The target is a type II toxin-antitoxin system HicB family antitoxin from the Parcubacteria group.

Target sequence: MTKLKFTTKLPVSIFKEGEYFIAHTPALDISTSGDTYDEVRKRFREVVEIFFEETVRKGTLEEVLREFGWTRVRKQWMPPVVISHEPQEVRIAIPA

Starting antibody Fv, numbered sequentially along each chain: VH: QVQLQQSGPRLVRPSQTLSLTCAISGDSITNSFYYWSWIRQSPSRGLEWLGRTSKLFGFTNDYAVSVKSRITVNPDTSRNQFTLQLNSVTPEDTALYYCARLSISDKEYRYAFAYWGQGTLVTVSS VL: QSALTQPASVSGSPGQSITISCTGTSSDIGDYNYVSWYQQHPDKAPKVLLYEVSKRASGVSSRFSGSKSGNTASLTISGLQAEDQADYHCSSLTNNGDIVFGGGTKLTVL

Here is the predicted structure of the unmutated complex.
Amino acid sequence: MTKLKFTTKLPVSIFKEGEYFIAHTPALDISTSGDTYDEVRKRFREVVEIFFEETVRKGTLEEVLREFGWTRVRKQWMPPVVISHEPQEVRIAIPA
Amino acid sequence: QVQLQQSGPRLVRPSQTLSLTCAISGDSITNSFYYWSWIRQSPSRGLEWLGRTSKLFGFTNDYAVSVKSRITVNPDTSRNQFTLQLNSVTPEDTALYYCARLSISDKEYRYAFAYWGQGTLVTVSS
Amino acid sequence: QSALTQPASVSGSPGQSITISCTGTSSDIGDYNYVSWYQQHPDKAPKVLLYEVSKRASGVSSRFSGSKSGNTASLTISGLQAEDQADYHCSSLTNNGDIVFGGGTKLTVL
């Protein structure tokens, strides 16, 4: 079997949870953490690369990507299109 | 420091379900760099990998062919633990059962089990 | 799933070197360099010694070394000590992405 090679760009949110930085992409529902902003960015690239390596090795890549809404265009995989990122105001009634 | 603590019954009757729990401390079951695994050991079979789960793949599981029809591994993210269920057991399922963490990151012991539970000897007999 | 083949037992005297082999098919061991070795004393969980064929886990003596050629991986223990008497297991990543183990080797230090 020929190994797949391609480059893709993923939407990534980076936020702080306690003392750790968290990176998350909805395109694959993948998260990772790190002690610093630079570390979490490097760990995120690593975990996404592992995701693709493992799904290719298992023979499950196409099934998993289609489940996440990826499409294949001209023999390349394209992630779901991001339409917007925006804050939403929500009114929440809780006891004082 | 990562620790894996096992619990569950040590005696199971034939045809029943073997059920074990592995509680995780010092790490999270949702850490995408790991497979959370069950392995058993018997004098006749040695170490035998049974199955695994990982957050990286949405907790879809991989199981050894030899037990695939009878095994389920269930994550419990709220309790930070995962369970083994093995249905329809026979005396050949008597073994010392381990949970273990396998790293898939090249920054750790890649594809090695560096952390193991204490082991639970499960006897299947009437 | 395929087991890796190890000798059932090996023995050596204190100060000597011994080698334990671990052999499988190309799909079970030969195609990748993800072989690990574990030491197991009686009534204890296995302890990782080596990973990625030859890399030592933290705190593991340089007396333990590993290699792989084709479909056979080897663990070499030099300067044998009484505390090295234990069971030794190999494992490998397979082409399916599964992990397989060898049958185990009992090392006796005479």
């Amino acid at each position: 079997m020929t190994k797949l090679k391609f480059t893709t760009k993923l939407p990534v949110s980076i936020f702080k949870e306690g003392e750790y930085f968290i990176a998350h992409t909805p395109a694959l529902d993948i998260s990772t953490s790190g002690d610093t902003y630079d570390e979490v960015r490097k760990r995120f690239r690593e975990v996404v690369e592992i995701f693709f390596e493992e799904t290719v090795r298992k023979g499950t890549l196409e099934e998993v990507l289609r489940e996440f809404g990826w499409t294949r265009v001209r023999k390349q995989w394209m992630p779901p299109v991001v339409i917007s990122h925006e804050p939403q105001e929500v009114r929440i009634a809780i006891p004082a | 420091q990562v620790q894996l603590q096992q619990s569950g019954p040590r005696l199971v009757r034939p045809s029943q379900t073997l059920s074990l729990t592995c509680a995780i401390s010092g790490d999270s079951i949702t850490n995408s760099f790991y497979y959370w695994s069950w392995i058993r050991q018997s004098p006749s079979r040695g170490l035998e990998w049974l199955g695994r789960t990982s957050k990286l793949f949405g907790f879809t599981n991989d199981y050894a062919v030899s037990v695939k029809s009878r095994i389920t591994v269930n994550p419990d993210t709220s309790r930070n633990q995962f369970t083994l269920q093995l249905n329809s057991v026979t005396p050949e399922d008597t073994a010392l059962y381990y949970c273990a963490r396998l790293s898939i990151s090249d920054k750790e012991y890649r594809y090695a089990f560096a952390y193991w539970g204490q082991g639970t000897l499960v006897t299947v007999s009437s | 799933q395929s087991a890796l083949t190890q000798p059932a037992s090996v023995s050596g005297s204190p100060g000597q070197s011994i080698t334990i082999s671990c052999t499988g098919t190309s799909s079970d061991i030969g195609d990748y360099n993800y072989v690990s070795w574990y030491q197991q004393h009686p009534d204890k969980a296995p302890k990782v010694l080596l990973y990625e064929v030859s890399k030592r886990a933290s705190g593991v003596s340089s007396r333990f070394s590993g290699s792989k050629s084709g479909n056979t991986a080897s663990l070499t223990i030099s300067g044998l000590q009484a505390e090295d008497q234990a069971d030794y297991h190999c494992s490998s990543l397979t082409n399916n992405g599964d992990i397989v183990f060898g049958g185990g080797t009992k090392l006796t230090v005479l």

All structures and binding effects described here come from computation rather than measurement.

## Step 1

Q: Heavy Lys107 rests against target Glu46, and light Asn96 grazes target Arg57 and Lys58. Is the heavy Lys107Asp/light Asn96Ser version predicted to be a better binder than the starting design, our template?

A: No, it is predicted to be much poorer, and the template stays. No reliable pose emerges. Placing a second aspartate beside heavy Asp106 may repel target Glu46, though the two changes cannot be separated.

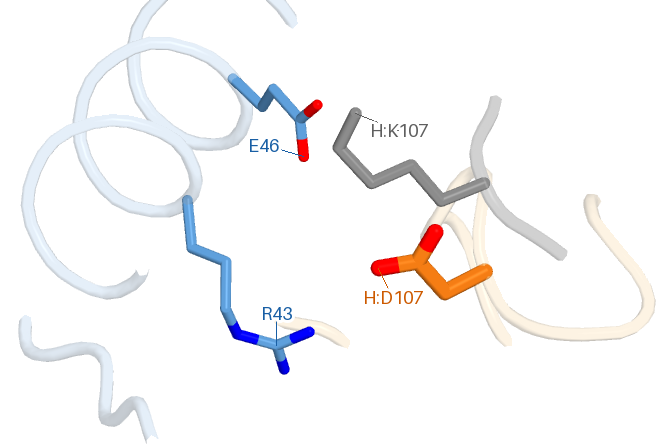
Heavy Lys107Asp near target Arg43 and Glu46, with the old side chain gray, the new one orange and target residues blue. The close-ups each come from a single predicted structure, whose polar contacts are dashed; the text counts only contacts that most of the models share.

## Step 2

Q: Heavy Asp106 lies near the like charge of target Glu46, which heavy Lys107 touches. Would heavy Asp106Ser/Lys107Asp be a gain or a loss for binding?

A: Neither, by prediction, so the template is unchanged. Heavy Ser106 hydrogen bonds to target Glu46, including through the backbone, while heavy Asp107 now sits near that acid. Relieving one repulsion may offset creating another.

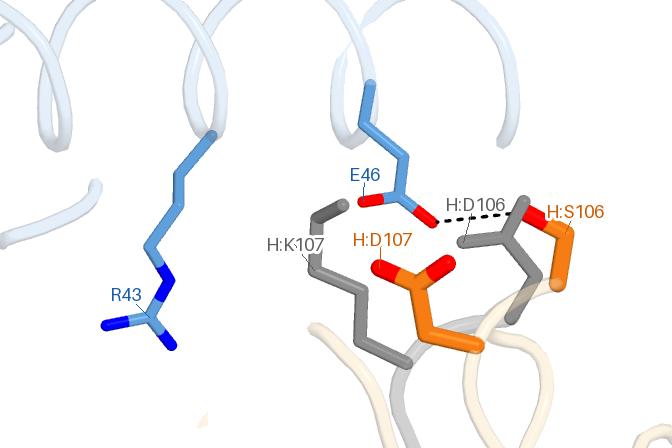
Heavy Asp106Ser/Lys107Asp with target Arg43 and Glu46.

## Step 3

Q: Heavy Lys107 contacts target Glu46, while light Ile99 has no steady target contact. After heavy Lys107Asp/light Ile99Thr, does the binder attach better?

A: No, it is expected to attach less well, and neither change is kept. The pose is uncertain. Heavy Asp106 remains, as in step 1, so excess negative charge is again plausible, although the light change may contribute.

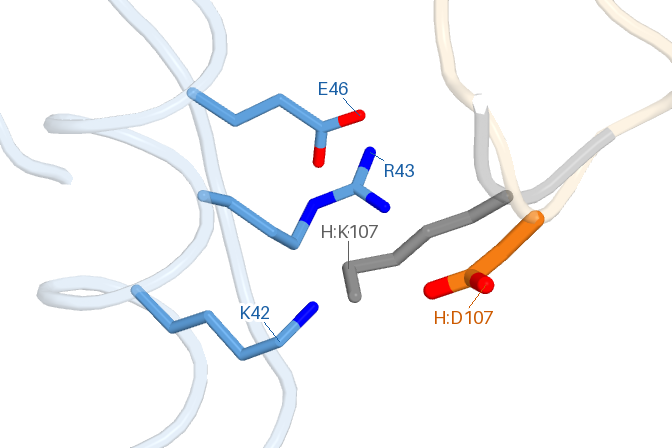
Heavy Lys107Asp with target Lys42, Arg43 and Glu46.

## Step 4

Q: Light Asn95 only brushes target Arg57. With light Asn95Gly, would the binder hold the target more firmly?

A: No, less firmly in the prediction, so the asparagine stays. There is no dependable pose, and so faint an original contact does not explain the loss. Glycine may make the loop too flexible.

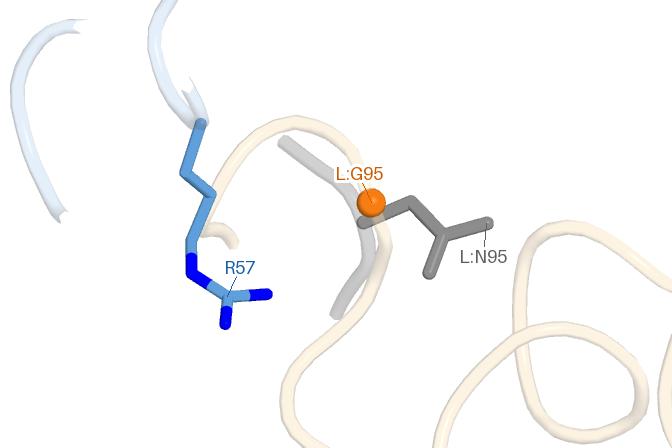
Light Asn95Gly with target Arg57.

## Step 5

Q: Heavy Phe33, in CDR-H1, lies against Arg43, Glu46, Val47 and Ile50 on a target helix. After heavy Phe33Leu, does binding go down?

A: Yes, predicted binding falls, and the template keeps phenylalanine. The variant cannot be placed with confidence. Leucine is also hydrophobic, but probably covers this stretch of helix less well than a broad, flat ring.

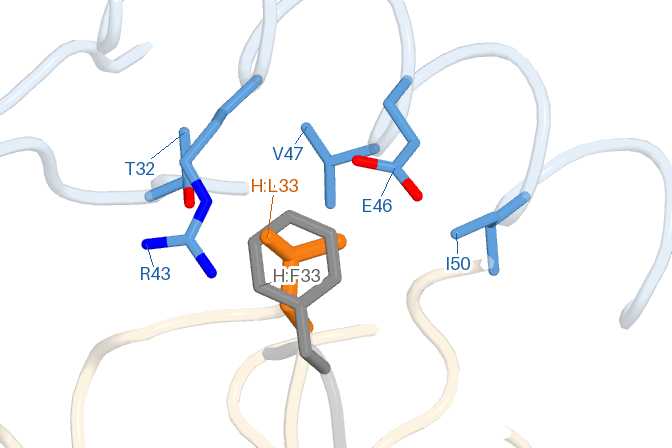
Heavy Phe33Leu with target Thr32, Arg43, Glu46, Val47 and Ile50.

## Step 6

Q: Heavy Phe33 covers that helix, and heavy Leu56, in CDR-H2, nestles against target Ile30, Val47 and Phe51. Does heavy Phe33Tyr/Leu56Phe make a better binder than the template?

A: No, it is computed to be far poorer and is set aside. No trustworthy pose results. Both side chains grow, so crowding against the hydrophobic surface is plausible, but either change could be responsible.

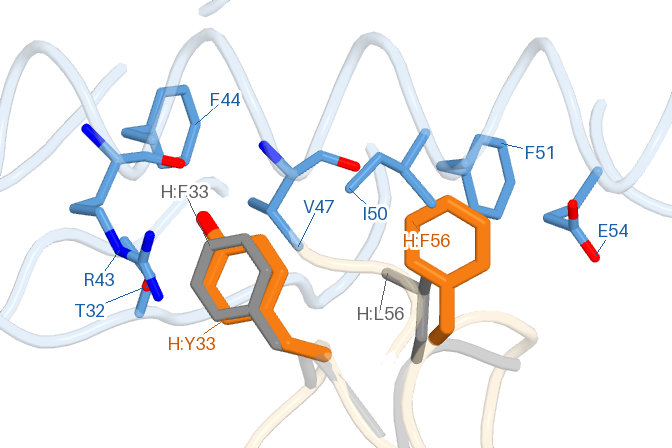
Heavy Phe33Tyr/Leu56Phe laid onto the template's pose, with target Thr32, Arg43, Phe44, Val47, Ile50, Phe51 and Glu54.

## Step 7

Q: Heavy Ile104, in CDR-H3, leans on target Ile50. Would heavy Ile104Val be a gain or a loss?

A: Neither one: predicted binding is about the same, and the template stands. Valine still reaches target Ile50, suggesting that isoleucine's extra methyl group adds little.

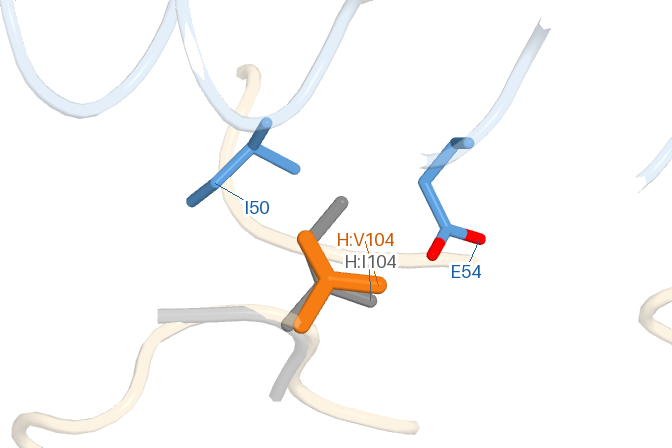
Heavy Ile104Val with target Ile50 and Glu54.

## Step 8

Q: Heavy Ser32, in CDR-H1, makes only glancing contact with target Ser31 and Val47. Does the binder attach better after heavy Ser32Pro?

A: Yes, it is predicted to attach better, and this becomes the template. Proline settles against target Val47. Its nonpolar ring probably suits valine better than a hydroxyl does, and it may also steady the loop.

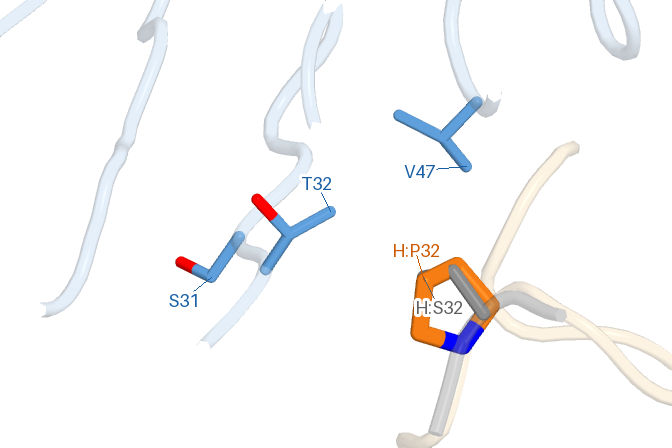
Heavy Ser32Pro with target Ser31, Thr32 and Val47.

## Step 9

Q: Heavy Pro32 touches target Val47, and heavy Ile104 touches target Ile50. Would heavy Pro32Glu/Ile104Pro give a firmer hold?

A: Yes, the modelled hold is firmer, and both changes enter the template. Heavy Glu32 lies against target strand residues Ser31 and Thr32. Heavy Pro104 spans target Ile50 and Glu54, and heavy Ser105 also reaches Ile50.

Meanwhile, heavy Phe33 loses contact with target Thr32 and Ile50, and heavy Lys55 loses its salt bridge to target Asp29. A closer fit of CDR-H3 to the helix may outweigh these losses, but this step isolates neither change.

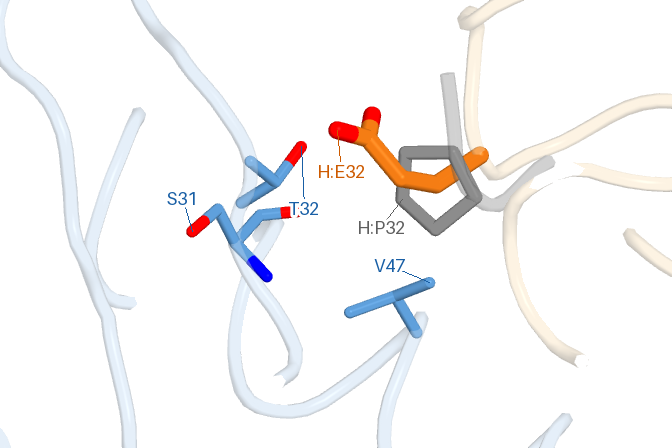
Heavy Pro32Glu with target Ser31, Thr32 and Val47.

## Step 10

Q: Heavy Pro104 sits against target Ile50 and Glu54. Does binding drop after heavy Pro104Leu?

A: Yes, computed binding drops, so proline stays. Leucine touches the same two residues, and heavy Phe33 regains target Ile50. Heavy Ser105 trades its contact with target Ile50 for a hydrogen bond to Glu46, and heavy Asp62 no longer presses against target Lys58. Proline's advantage therefore seems to lie in shaping the loop and positioning its neighbors.

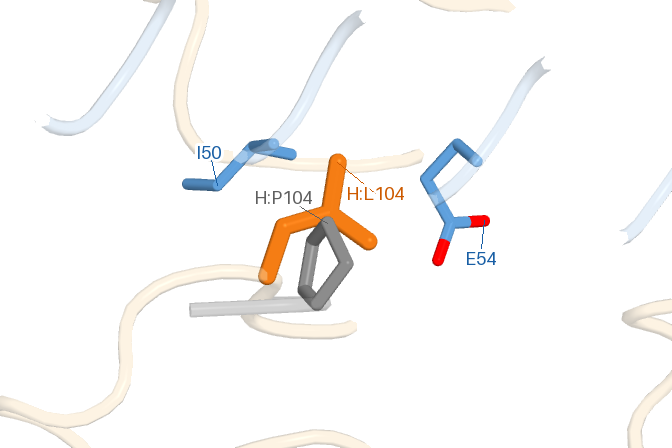
Heavy Pro104Leu with target Ile50 and Glu54.

## Step 11

Q: Heavy Pro104 meets target Ile50 and Glu54, while light Asp31 skims target Met1. Is the heavy Pro104Leu/light Asp31Asn version a better binder?

A: No, it is predicted to be poorer and is dropped. Light Asn31 has no steady target contact. Leucine keeps proline's partners, but heavy Ser105 again shifts from target Ile50 to Glu46. Given step 10, losing proline is probably enough to explain the result.

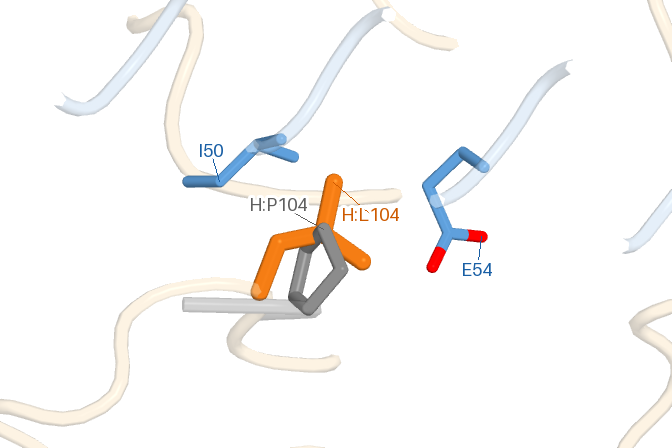
Heavy Pro104Leu beside target Ile50 and Glu54.

## Step 12

Q: In CDR-L1, light Asp31 and Tyr32 scarcely reach target Met1 and Arg57, respectively. Would light Asp31Ala/Tyr32Asp be a gain or a loss?

A: A predicted gain, and the template takes both changes. Light Asp32 forms a salt bridge with target Arg57, while light Ala31 makes no lasting target contact. Moving the negative charge along by one position likely helps by giving it a partner, though neither change is tested alone.

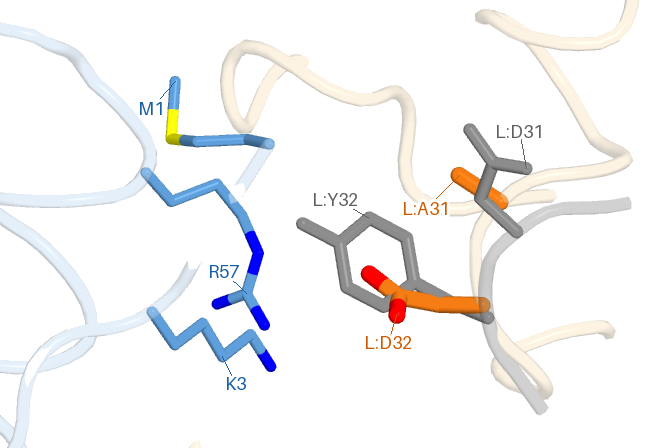
Light Asp31Ala/Tyr32Asp with target Met1, Lys3 and Arg57.

## Step 13

Q: Heavy Arg52 lies near the like charge of target Lys58, and heavy Leu56 contacts target Ile30, Val47, Ile50 and Phe51. After heavy Arg52Ile/Leu56Pro, does the binder attach better?

A: No, it is expected to attach far less well, and the template stays. No reliable pose is available. Proline may sacrifice leucine's hydrophobic contacts and distort CDR-H2, outweighing any relief of repulsion, but replacing the arginine could also hurt.

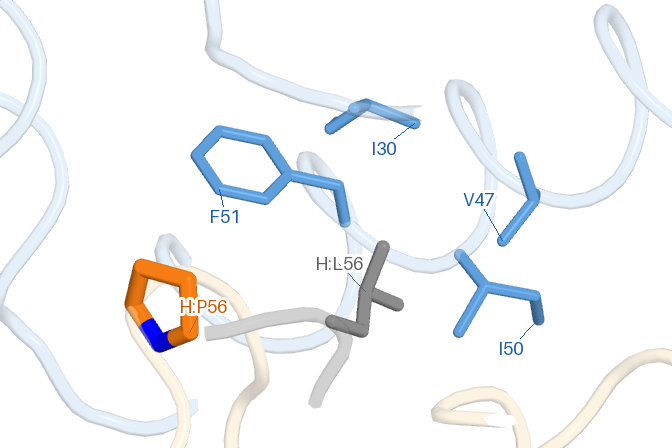
Heavy Leu56Pro laid onto the template's pose, with target Ile30, Val47, Ile50 and Phe51.

## Step 14

Q: Light Tyr34 and Gly97 both graze target Arg57. With light Tyr34Phe/Gly97Asp, would the binder hold on more firmly?

A: No, less firmly by prediction, so neither change is kept. Light Phe34 has no steady target contact, while light Asp97 forms a salt bridge with target Arg57 and touches Lys58. However, heavy Tyr35 loses its packing against target Glu54 and its hydrogen bond to Lys58, and heavy Arg52 now lies near target Arg57. The new bridge may come at the expense of an existing polar network, though the missing tyrosine hydroxyl could also matter.

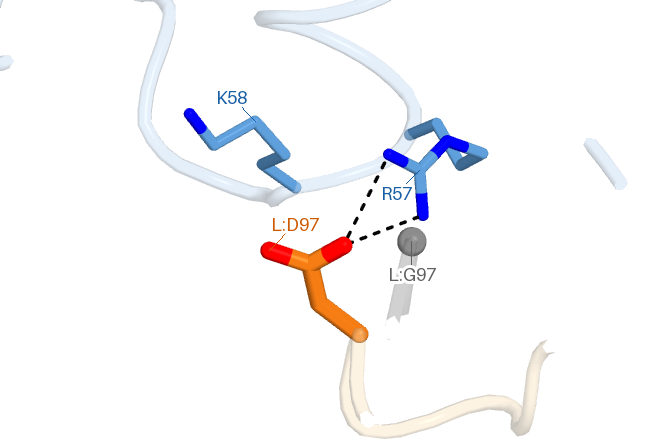
Light Gly97Asp with target Arg57 and Lys58.

## Step 15

Q: Heavy Glu32 rests on target Ser31 and Thr32, and heavy Pro104 on target Ile50 and Glu54. Does binding go down after heavy Glu32Gln/Pro104Leu?

A: Yes, modelled binding goes down, leaving the template unchanged. Heavy Gln32 hydrogen bonds to the backbone of target Asp29 and Ser31 and touches Ile30, and heavy Lys55 regains its salt bridge. Yet heavy Ser105 again leaves target Ile50, although leucine keeps proline's contacts. The added bonds apparently fail to make up for losing proline.

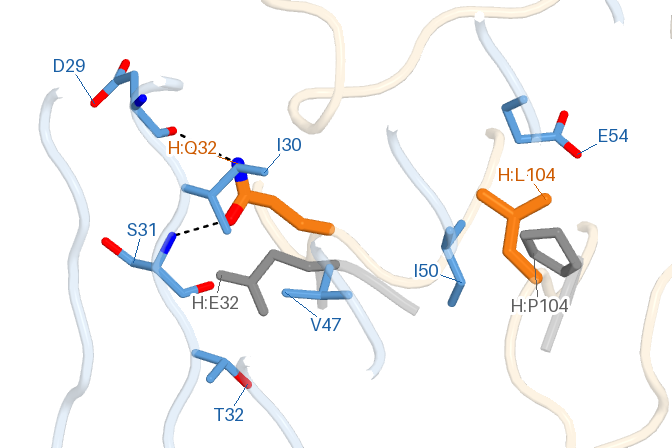
Heavy Glu32Gln/Pro104Leu with target Asp29, Ile30, Ser31, Thr32, Val47, Ile50 and Glu54.

## Step 16

Q: Heavy Leu56 fits against target Ile30, Val47, Ile50 and Phe51, and light Gly97 brushes target Arg57. Is the heavy Leu56Phe/light Gly97Asp version a better binder than the template?

A: No, it is predicted to be far poorer and is not kept. Heavy Phe56 touches only target Ile50, and heavy Phe57 loses target Glu54. Light Asp97 again pairs with target Arg57, while heavy Tyr35 loses its bond to target Lys58. The larger loss than in step 14 suggests that the ring fits this patch badly, consistent with step 6, though it is never tested alone.

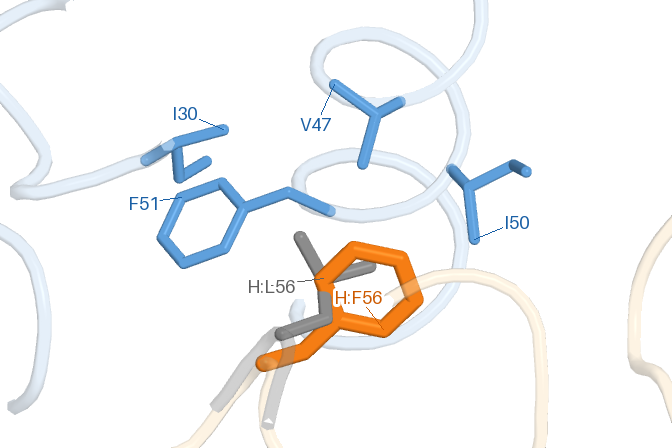
Heavy Leu56Phe with target Ile30, Val47, Ile50 and Phe51.

## What the predictions favor

The best design is the template from step 12, predicted to bind far better than the start. It carries heavy Ser32Glu/Ile104Pro and light Asp31Ala/Tyr32Asp.

Final sequence: VH: QVQLQQSGPRLVRPSQTLSLTCAISGDSITNEFYYWSWIRQSPSRGLEWLGRTSKLFGFTNDYAVSVKSRITVNPDTSRNQFTLQLNSVTPEDTALYYCARLSPSDKEYRYAFAYWGQGTLVTVSS VL: QSALTQPASVSGSPGQSITISCTGTSSDIGADNYVSWYQQHPDKAPKVLLYEVSKRASGVSSRFSGSKSGNTASLTISGLQAEDQADYHCSSLTNNGDIVFGGGTKLTVL

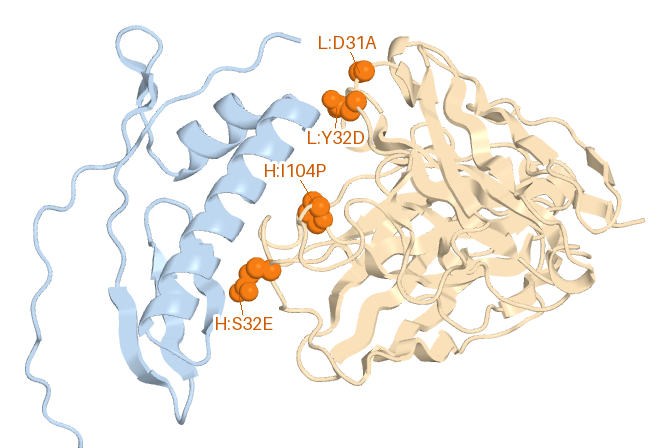
The final complex, with the target pale blue, the binder pale orange and side chains that differ from the start as orange spheres.

The predictions favor closely fitted hydrophobic groups over target Ile30, Val47, Ile50 and Phe51: phenylalanine at heavy 33, leucine at heavy 56 and proline at heavy 104, alongside the unvaried heavy Phe57. At heavy 32, proline improves on serine, and glutamate does well when paired with heavy Pro104.

The target's nearby charges call for polar partners. Heavy Arg110 pairs with target Glu53, heavy Tyr35 and Tyr111 hydrogen bond to target Glu54, light Asp32 pairs with target Arg57, and heavy Asp62 with target Lys58. Of these binder positions, only light 32 is varied here.

The predictions disfavor leucine at heavy 33, leucine in place of heavy Pro104, and glycine at light 95. Combined changes also warn, less directly, against adjacent acids at heavy 106 and 107, phenylalanine or proline at heavy 56, and aspartate at light 97, whose salt bridge comes with lost contacts nearby.